# An antibody Fv against a Fusobacteriales divergent AAA domain protein

Target sequence: MNNRIKFLVSSSENQYLERKSARIEPLDILKHLVAFANADGGSLVIGVEDNGEVTGFNTSKAHKIEEFKNISLVKLKDTPLLAKYEIFDVKNKNKEEDKILVISVEPVYDKVIKSYDNNVYF

Starting Fv: VH: EVKLEESGGGLVQPGGSLKLSCAASGFTVSDYDMSWVRQTPDKRLELVAATYWTGSEKYYPDSVKGRFTISRDRAKNTLYLQMSSLKSEDTAMYYCTREDDLKIGAFDYWGQGTLVTVSA VL: DIVMTQSQKFMSTSVGDRVTVTCKASQNVDHLVAWYQQKPGQSPKGLIYSAKNRLSGVPDRFIGSGSGTDFTLTISNVQSGDLAEYFCQQSAGDNTTFGAGTKLELK

Predicted starting complex, target first:
């Protein structure tokens, strides 16, 4: 049993775990990634609502997985931010096969990371 | 009605092999996370095999890893546990279990169990 | 592996009582705890998932609570049919693990 997927979907959000719908604008995830890097690291789960409901990437108005991966790679390429990208097969709230994207960020201790907009996030 | 029915248990010598079956009805086995949980004579419960609903992810604890294999047959709607290199500590009641994706982490249905006894 | 400890192996009660079964995890399991009831000669039956949510057909006198490391199953207005063994289980770790059980007996 892959308990990691279940933990990422079901556990409480905290300083190490944030969830966002795939309907969020891809650019808007960058503040969360920068905040993780400036703190103690963490994971952003895309395709899961704040209340734990799995909406995935097949719901209407969802952006594509590639848009979320590409925006972080392009906009943060000149920073020391290190991200790992994982895609998991899940069942969505309608019991249909779907996916979630997990972006895990390592902490950066020796400088403060600025996002593409020159803002600092924690 | 959801039902799980285990079979294939029995008496086997140490080092032997046994294949357990779990016939499922009322649902499609490949739509759910399925597991085998054993209960030893001292009543302790231990997960011994689990398979994610896609079939691509399987889990075994170190106590049985390399000796036990979980599998399923979609056409027969049946879950299997292939056990090899059996030891006396594998003596237990073996239950087939289902997990619903809406009831995360909980086994919502259990079969009646099938007894495996490993004795010289 | 995460160890789930049920410190009471046996608990004595009477019909109509309120009883609380405890379970402690060796590390944070958030709310990813389930509870099972097992009557003599029967397989386990699910009671609670995600620490506090009753499974279908479970009477509302069974109340799950807790998060993190400390969890309880409270049975209010104990009935004779509630005299069974109760197990907690976590699914936060890579390996799903169970408590050793607490047997509820008549005084």
């Amino acid at each position: 049993m892959n308990n990691r997927i279940k933990f990422l979907v079901s556990s409480s959000e905290n300083q190490y775990l944030e969830r966002k719908s795939a309907r969020i604008e891809p650019l808007d995830i960058l503040k969360h990634l920068v905040a993780f890097a400036n703190a103690d690291g963490g994971s952003l789960v895309i395709g899961v609502e704040d209340n734990g409901e799995v909406t995935g990437f097949n719901t209407s108005k969802a952006h594509k997985i590639e848009e979320f991966k590409n925006i972080s790679l392009v906009k943060l390429k000149d920073t020391p931010l290190l991200a790992k990208y994982e895609i998991f097969d899940v069942k969505n709230k309608n019991k249909e096969e779907d996916k979630i994207l997990v972006i895990s960020v390592e902490p950066v201790y020796d400088k403060v990371i600025k996002s593409y907009d020159n803002n600092v996030y924690f | 009605e959801v039902k799980l029915e285990e079979s294939g248990g029995g008496l086997v010598q140490p080092g032997g092999s046994l294949k357990l079956s779990c016939a499922a009805s009322g649902f499609t086995v490949s739509d759910y996370d399925m597991s085998w949980v054993r209960q030893t004579p001292d009543k302790r419960l231990e997960l011994v095999a689990a398979t994610y609903w896609t079939g691509s992810e399987k889990y075994y604890p170190d106590s049985v890893k390399g000796r036990f294999t979980i599998s399923r047959d979609r056409a027969k709607n049946t879950l299997y546990l292939q056990m090899s290199s059996l030891k006396s500590e594998d003596t237990a009641m073996y239950y087939c279990t289902r997990e619903d994706d809406l009831k995360i982490g909980a086994f919502d249905y259990w079969g009646q169990g099938t007894l495996v006894t490993v004795s010289a | 592996d995460i160890v789930m400890t049920q410190s009471q192996k046996f608990m004595s009660t009477s019909v109509g009582d309120r009883v609380t079964v405890t379970c402690k995890a060796s590390q944070n399991v958030d709310h990813l705890v389930a509870w099972y009831q097992q009557k003599p000669g029967q397989s386990p039956k699910g009671l609670i998932y995600s620490a506090k949510n009753r499974l279908s057909g479970v009477p509302d006198r069974f109340i799950g609570s807790g998060s993190g490391t400390d969890f309880t199953l409270t049975i209010s207005n104990v009935q004779s049919g509630d005299l069974a063994e109760y197990f907690c289980q976590q699914s936060a770790g890579d390996n799903t693990t169970f408590g050793a059980g607490t047997k509820l007996e008549l005084k």

The target is a divergent AAA domain protein from Fusobacteriales, or possibly one domain of it. The site combines its N-terminal helix and flanking loops, Met1 to Ser12, with a patch around strand residues Asp89, Val90, Lys91 and Glu97. Initially, the light chain (LC) lies along the helix, while the heavy chain (HC) covers the strands and offers acidic side chains to target Lys6.

Antibody residues carry an HC or LC prefix, and unprefixed residues belong to the target. Numbering runs sequentially along each chain and follows no antibody scheme. Every structure and binding outcome here is computed rather than measured.

## The heavy-chain loops around Lys91 and the helix

HC Asp101Lys is predicted to weaken binding relative to the starting design, which remains the baseline. The aspartate, in CDR-H3, only grazes Lys91, and the mutant cannot be placed reliably on the target. A positive charge beside that lysine could be repulsive, although this is only an inference.

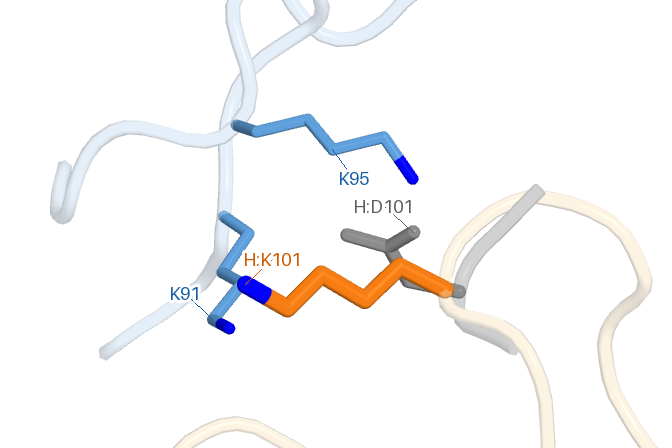
HC Asp101Lys laid onto the baseline pose near Lys91 and Lys95, with the old side chain gray, the new one orange and target residues blue. These views use one predicted model apiece and draw its polar contacts as dashes; some don't hold up in repeat predictions, and the text doesn't count them.

Combining HC Tyr59Phe, HC Glu99Thr and LC Leu32Phe also weakens predicted binding, and the mutant is dropped. In the baseline, HC Tyr59 brushes Met1, HC Glu99 forms a salt bridge with Lys6, and LC Leu32 rests against Phe7. Threonine cannot supply the negative charge, a plausible cost, but with three mutations and no dependable pose the cause stays open.

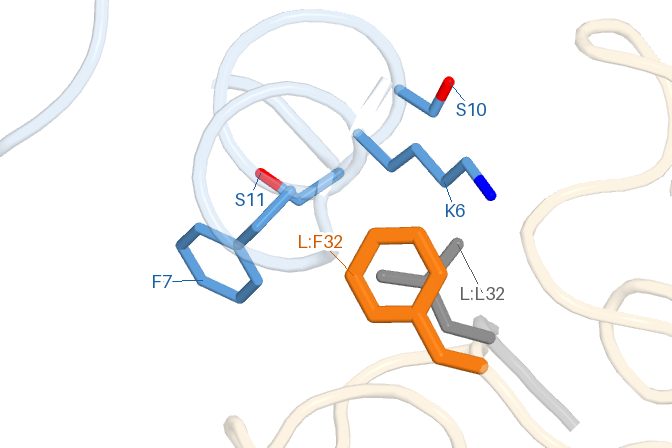
LC Leu32Phe with target Lys6, Phe7, Ser10 and Ser11.

HC Lys58Met with HC Tyr59Phe leaves predicted binding essentially unchanged, so the baseline stands. In CDR-H2, HC position 58 has no consistent contact before or after, and HC position 59 loses its marginal touch on Met1. Nearby, HC Tyr52 trades Ile5 and Asp89 for Asn2, part of a rearrangement that brings no apparent net benefit.

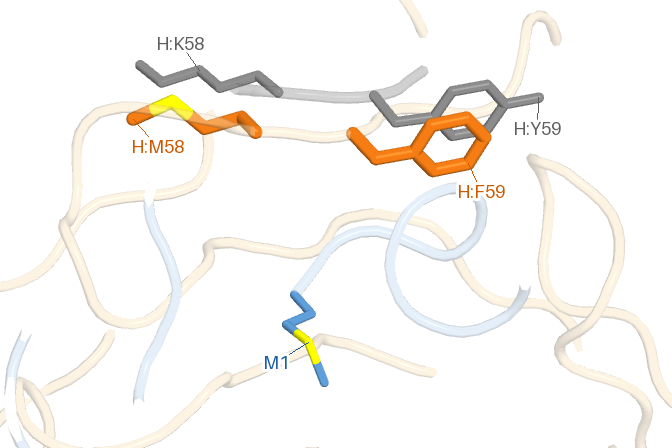
HC Lys58Met and HC Tyr59Phe with target Met1.

On its own, HC Tyr32Glu is predicted to strengthen binding, and it enters the baseline. The CDR-H1 tyrosine has no stable partner, whereas glutamate forms a salt bridge with Lys91. The new charge pair probably explains the gain, which comes even though HC Asp33 exchanges its salt bridge to Lys6 for a hydrogen bond to the Met1 backbone.

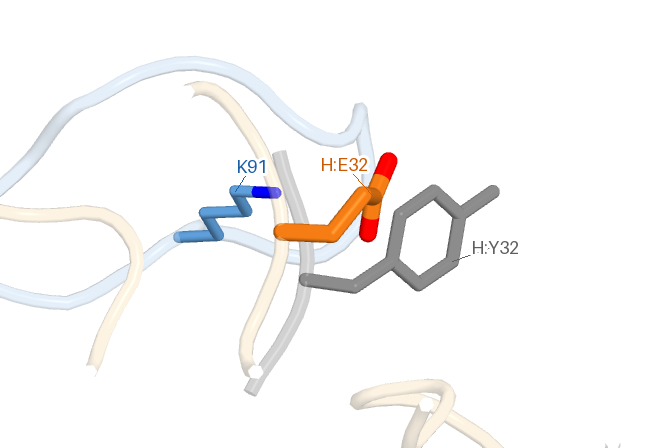
HC Tyr32Glu with target Lys91.

## Packing by CDR-H2 and CDR-L1

Pairing HC Tyr52Arg with LC Leu32Tyr is predicted to weaken binding sharply, and neither is kept. HC Tyr52 lies against Met1 and Asn2 in the baseline, and LC Leu32 against Phe7; the mutant has no trustworthy pose. Arginine puts charge into a packing position, and tyrosine may crowd the helix. Both mutants with a ring at LC position 32 fare worse, but neither isolates that change.

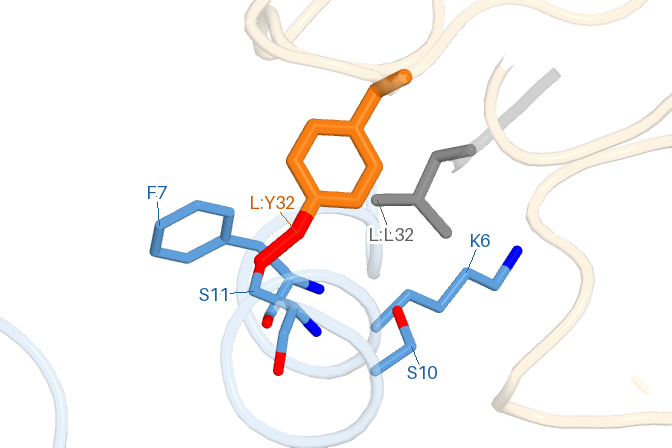
LC Leu32Tyr with target Lys6, Phe7, Ser10 and Ser11.

Together, HC Trp53Phe, HC Asp101Pro and LC His31Asn strengthen predicted binding, and all three are carried forward. Phenylalanine covers Asp89, Val90, Lys91 and Glu97 as tryptophan does, and proline preserves the packing against Lys91. Where histidine only skims Ser12, LC Asn31 hydrogen-bonds to the Ser10 backbone. HC Thr54 also comes to rest on Asp89, and HC Leu102 on Lys93. The smaller ring appears sufficient, but the credit belongs to the combination.

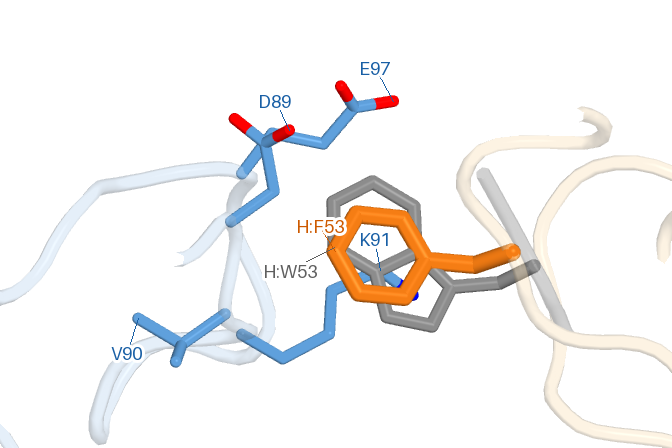
HC Trp53Phe with target Asp89, Val90, Lys91 and Glu97.

The mutant carrying HC Phe53Leu, LC Asn31Ser and LC Leu32Val is predicted to bind much more weakly and is discarded. HC Leu53 retains only Lys91 from the strand patch, LC Ser31 loses the hydrogen bond to Ser10, and LC Val32 keeps Phe7 but lets go of Lys6. Each side chain is smaller, so the likely problem is lost reach across both halves of the site.

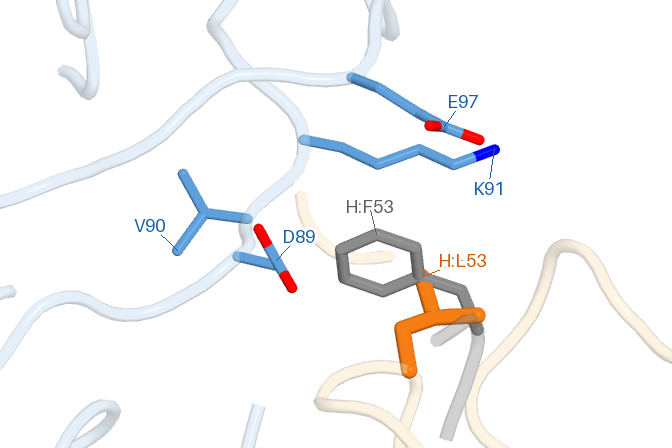
HC Phe53Leu with target Asp89, Val90, Lys91 and Glu97.

## Around Asn3 and the strand patch

LC Ser91Thr, in CDR-L3, is predicted to weaken binding, so serine stays. Either residue hydrogen-bonds to Asn3 through its own backbone. The mutant gains a similar bond from LC Asp94, but LC Leu32 loses its packing against Lys6. The added methyl group may nudge the light chain into a poorer fit.

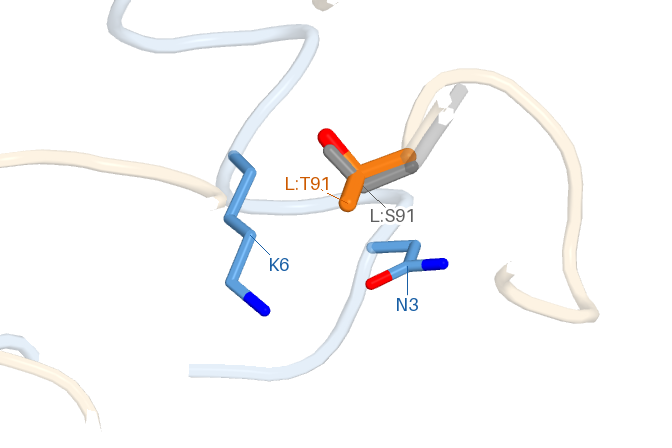
LC Ser91Thr with target Asn3 and Lys6.

With HC Phe53Tyr, HC Thr54Asp and LC Ala92Pro, predicted binding weakens greatly, and the baseline holds. Beforehand, HC Phe53 covers the strand patch, HC Thr54 leans on Asp89, and LC Ala92 lightly touches Asn3 and Phe7. The mutant's placement is too uncertain to read. Aspartate could repel Asp89, the tyrosine hydroxyl could fit poorly, or proline could distort CDR-L3.

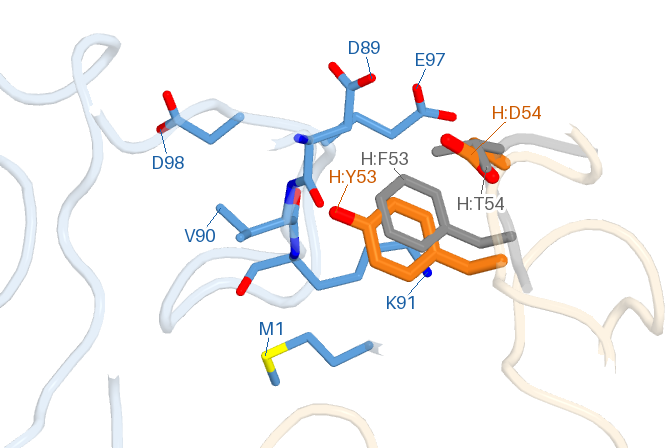
HC Phe53Tyr and HC Thr54Asp laid onto the baseline pose, with target residues including Asp89, Val90, Lys91 and Glu97.

HC Thr54Ser plus HC Leu102Gln is predicted to weaken binding and is set aside. Serine, lacking threonine's methyl, hardly reaches Asp89. Leucine lies against Lys93 and Lys95, whereas glutamine merely brushes Lys93, a reminder that lysine's long carbon chain offers nonpolar surface. HC Asp100 also loses a salt bridge to Lys95, and HC Asp31 approaches the like-charged Glu97, so both packing and electrostatics may suffer.

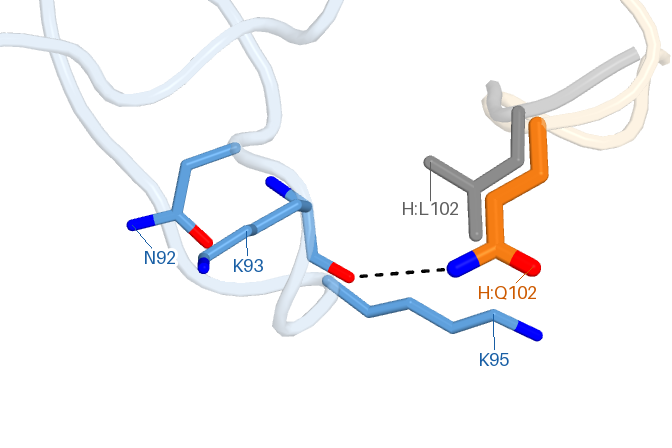
HC Leu102Gln with target Asn92, Lys93 and Lys95.

For HC Asp33Glu with LC Asn95Pro, the prediction is far weaker binding, and neither is retained. The local contacts do not explain it: HC position 33 still hydrogen-bonds to the Met1 backbone, and LC position 95 still grazes Asn3. The cost may lie farther away. Although LC Asp94 engages Asn3, the heavy chain loses its salt bridges to Lys91 and Lys95, and HC Thr54 leaves Asp89.

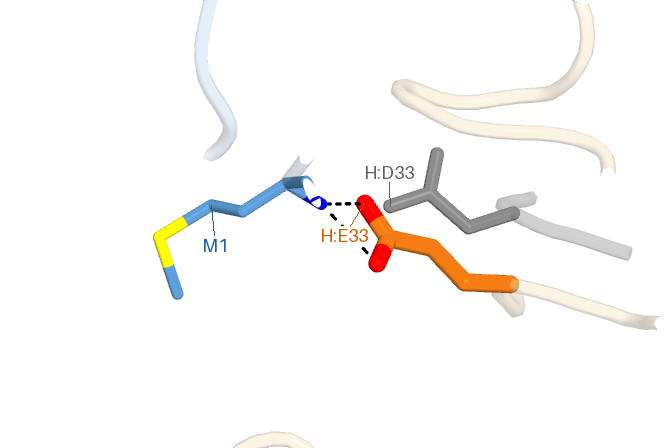
HC Asp33Glu with target Met1.

LC Asp94Gln makes no appreciable difference to predicted binding and is not adopted. Both side chains sit at the fringe of the interface, just reaching Asn3, which suggests that the charge here matters little. HC Ile104 loses contact with Met1 at no evident cost.

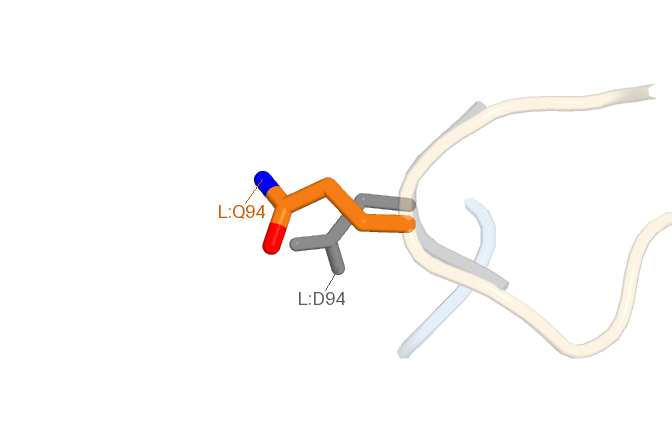
LC Asp94Gln, with no target residue near enough to be drawn.

HC Phe53Ile alone is predicted to weaken binding severely, so phenylalanine remains. The ring spans Asp89, Val90, Lys91 and Glu97, while isoleucine holds none of them consistently. A new hydrogen bond from HC Thr54 to the Asp89 backbone does not compensate. Taken with the earlier leucine mutant, this suggests that a flat ring fits the strand surface better than a branched aliphatic group.

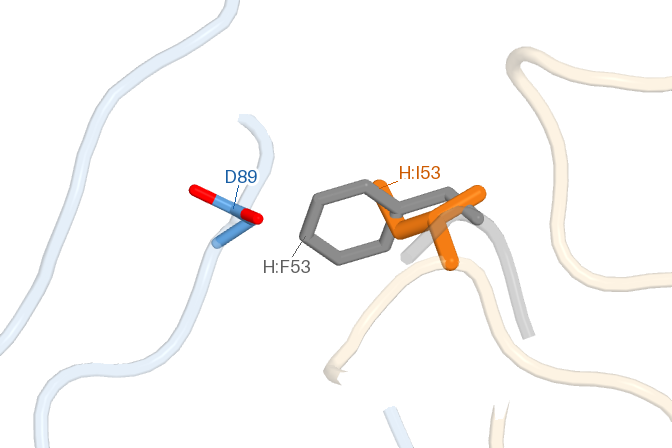
HC Phe53Ile near target Asp89, with the baseline antibody laid onto the mutant's pose.

## CDR-H3 and its neighbouring loops

Introducing HC Lys103Pro with LC Asp30Tyr is predicted to strengthen binding, and this mutant becomes the baseline. The lysine has no lasting contact, whereas proline sits against Gly52 and hydrogen-bonds through its backbone to Ser10. LC Tyr30 packs against Phe7, giving up the aspartate's contacts with Ser11 and the Ser12 backbone. HC Tyr52 also shifts from Asn2 back to Ile5 and the Asp89 backbone. Proline may steady a useful loop shape while tyrosine covers nonpolar surface, but their contributions cannot be separated.

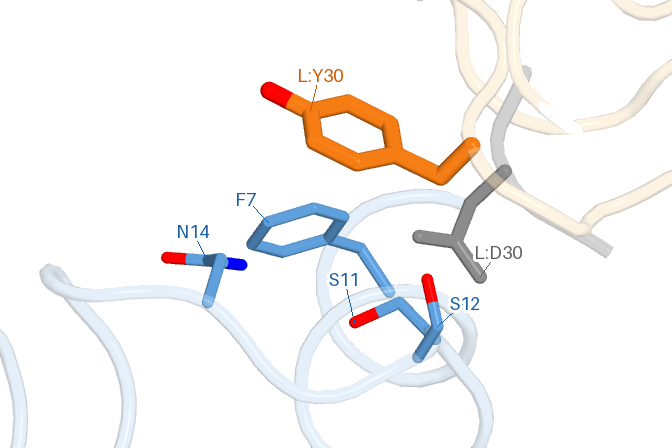
LC Asp30Tyr with target Phe7, Ser11, Ser12 and Asn14.

HC Thr54Leu, HC Asp100Ser and HC Pro103Ala are together predicted to weaken binding drastically, and none is kept. In the baseline, the threonine meets Asp89, the aspartate just touches Met1, and the proline engages Ser10 and Gly52. No reliable pose emerges for the mutant. Leucine may be too bulky beside Asp89, or the other mutations may loosen CDR-H3.

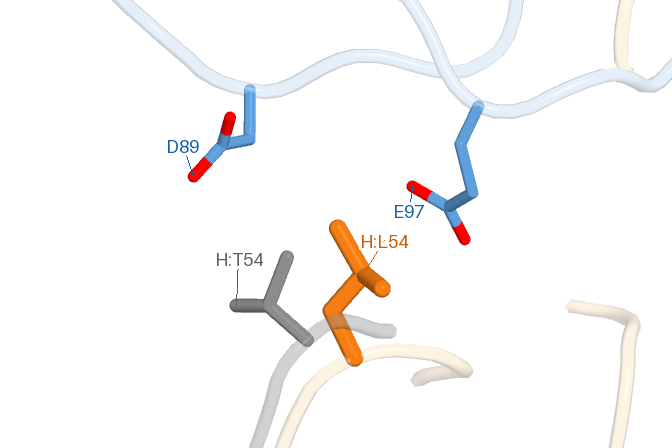
HC Thr54Leu with target Asp89 and Glu97.

## The interface as a whole

The best design carries HC Tyr32Glu, HC Trp53Phe, HC Asp101Pro, HC Lys103Pro, LC Asp30Tyr and LC His31Asn. It is predicted to bind much more strongly than the starting Fv, and its interface is modelled with confidence.

Its sequence: VH: EVKLEESGGGLVQPGGSLKLSCAASGFTVSDEDMSWVRQTPDKRLELVAATYFTGSEKYYPDSVKGRFTISRDRAKNTLYLQMSSLKSEDTAMYYCTREDPLPIGAFDYWGQGTLVTVSA VL: DIVMTQSQKFMSTSVGDRVTVTCKASQNVYNLVAWYQQKPGQSPKGLIYSAKNRLSGVPDRFIGSGSGTDFTLTISNVQSGDLAEYFCQQSAGDNTTFGAGTKLELK

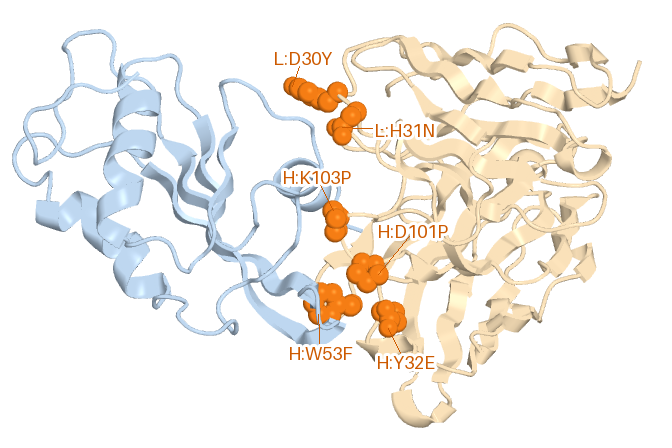
The whole final complex, with the target pale blue, the antibody pale orange and side chains that differ from the start as orange spheres.

On the strands, the predictions favor glutamate at HC position 32 to pair with Lys91, and a phenyl ring at HC position 53 to span the patch. Single mutations support both, making them the clearest lessons. HC Thr54 and HC Tyr52 add packing against Asp89.

Along the helix, the evidence comes mostly from combinations and modelled contacts. The favored arrangement keeps the acidic HC Glu99 on Lys6 and the hydrophobic HC Leu102 against Met1, Ile5, Lys6 and Val9, away from its earlier partners Lys93 and Lys95. Prolines flank that leucine in CDR-H3. LC Tyr30 and LC Leu32 cover Phe7, the polar LC Asn31 bonds to the backbone of Ser10 and Ser12, and the compact LC Ser91, LC Gly93 and LC Thr96 hydrogen-bond to Asn3.

The predictions argue against lysine at HC position 101, branched aliphatic residues at HC position 53 and threonine at LC position 91. More tentatively, they discourage rings at LC position 32 and replacing HC Tyr52 or HC Thr54. The changes tried at peripheral HC positions 58 and 59 and LC position 94 offer no predicted gain.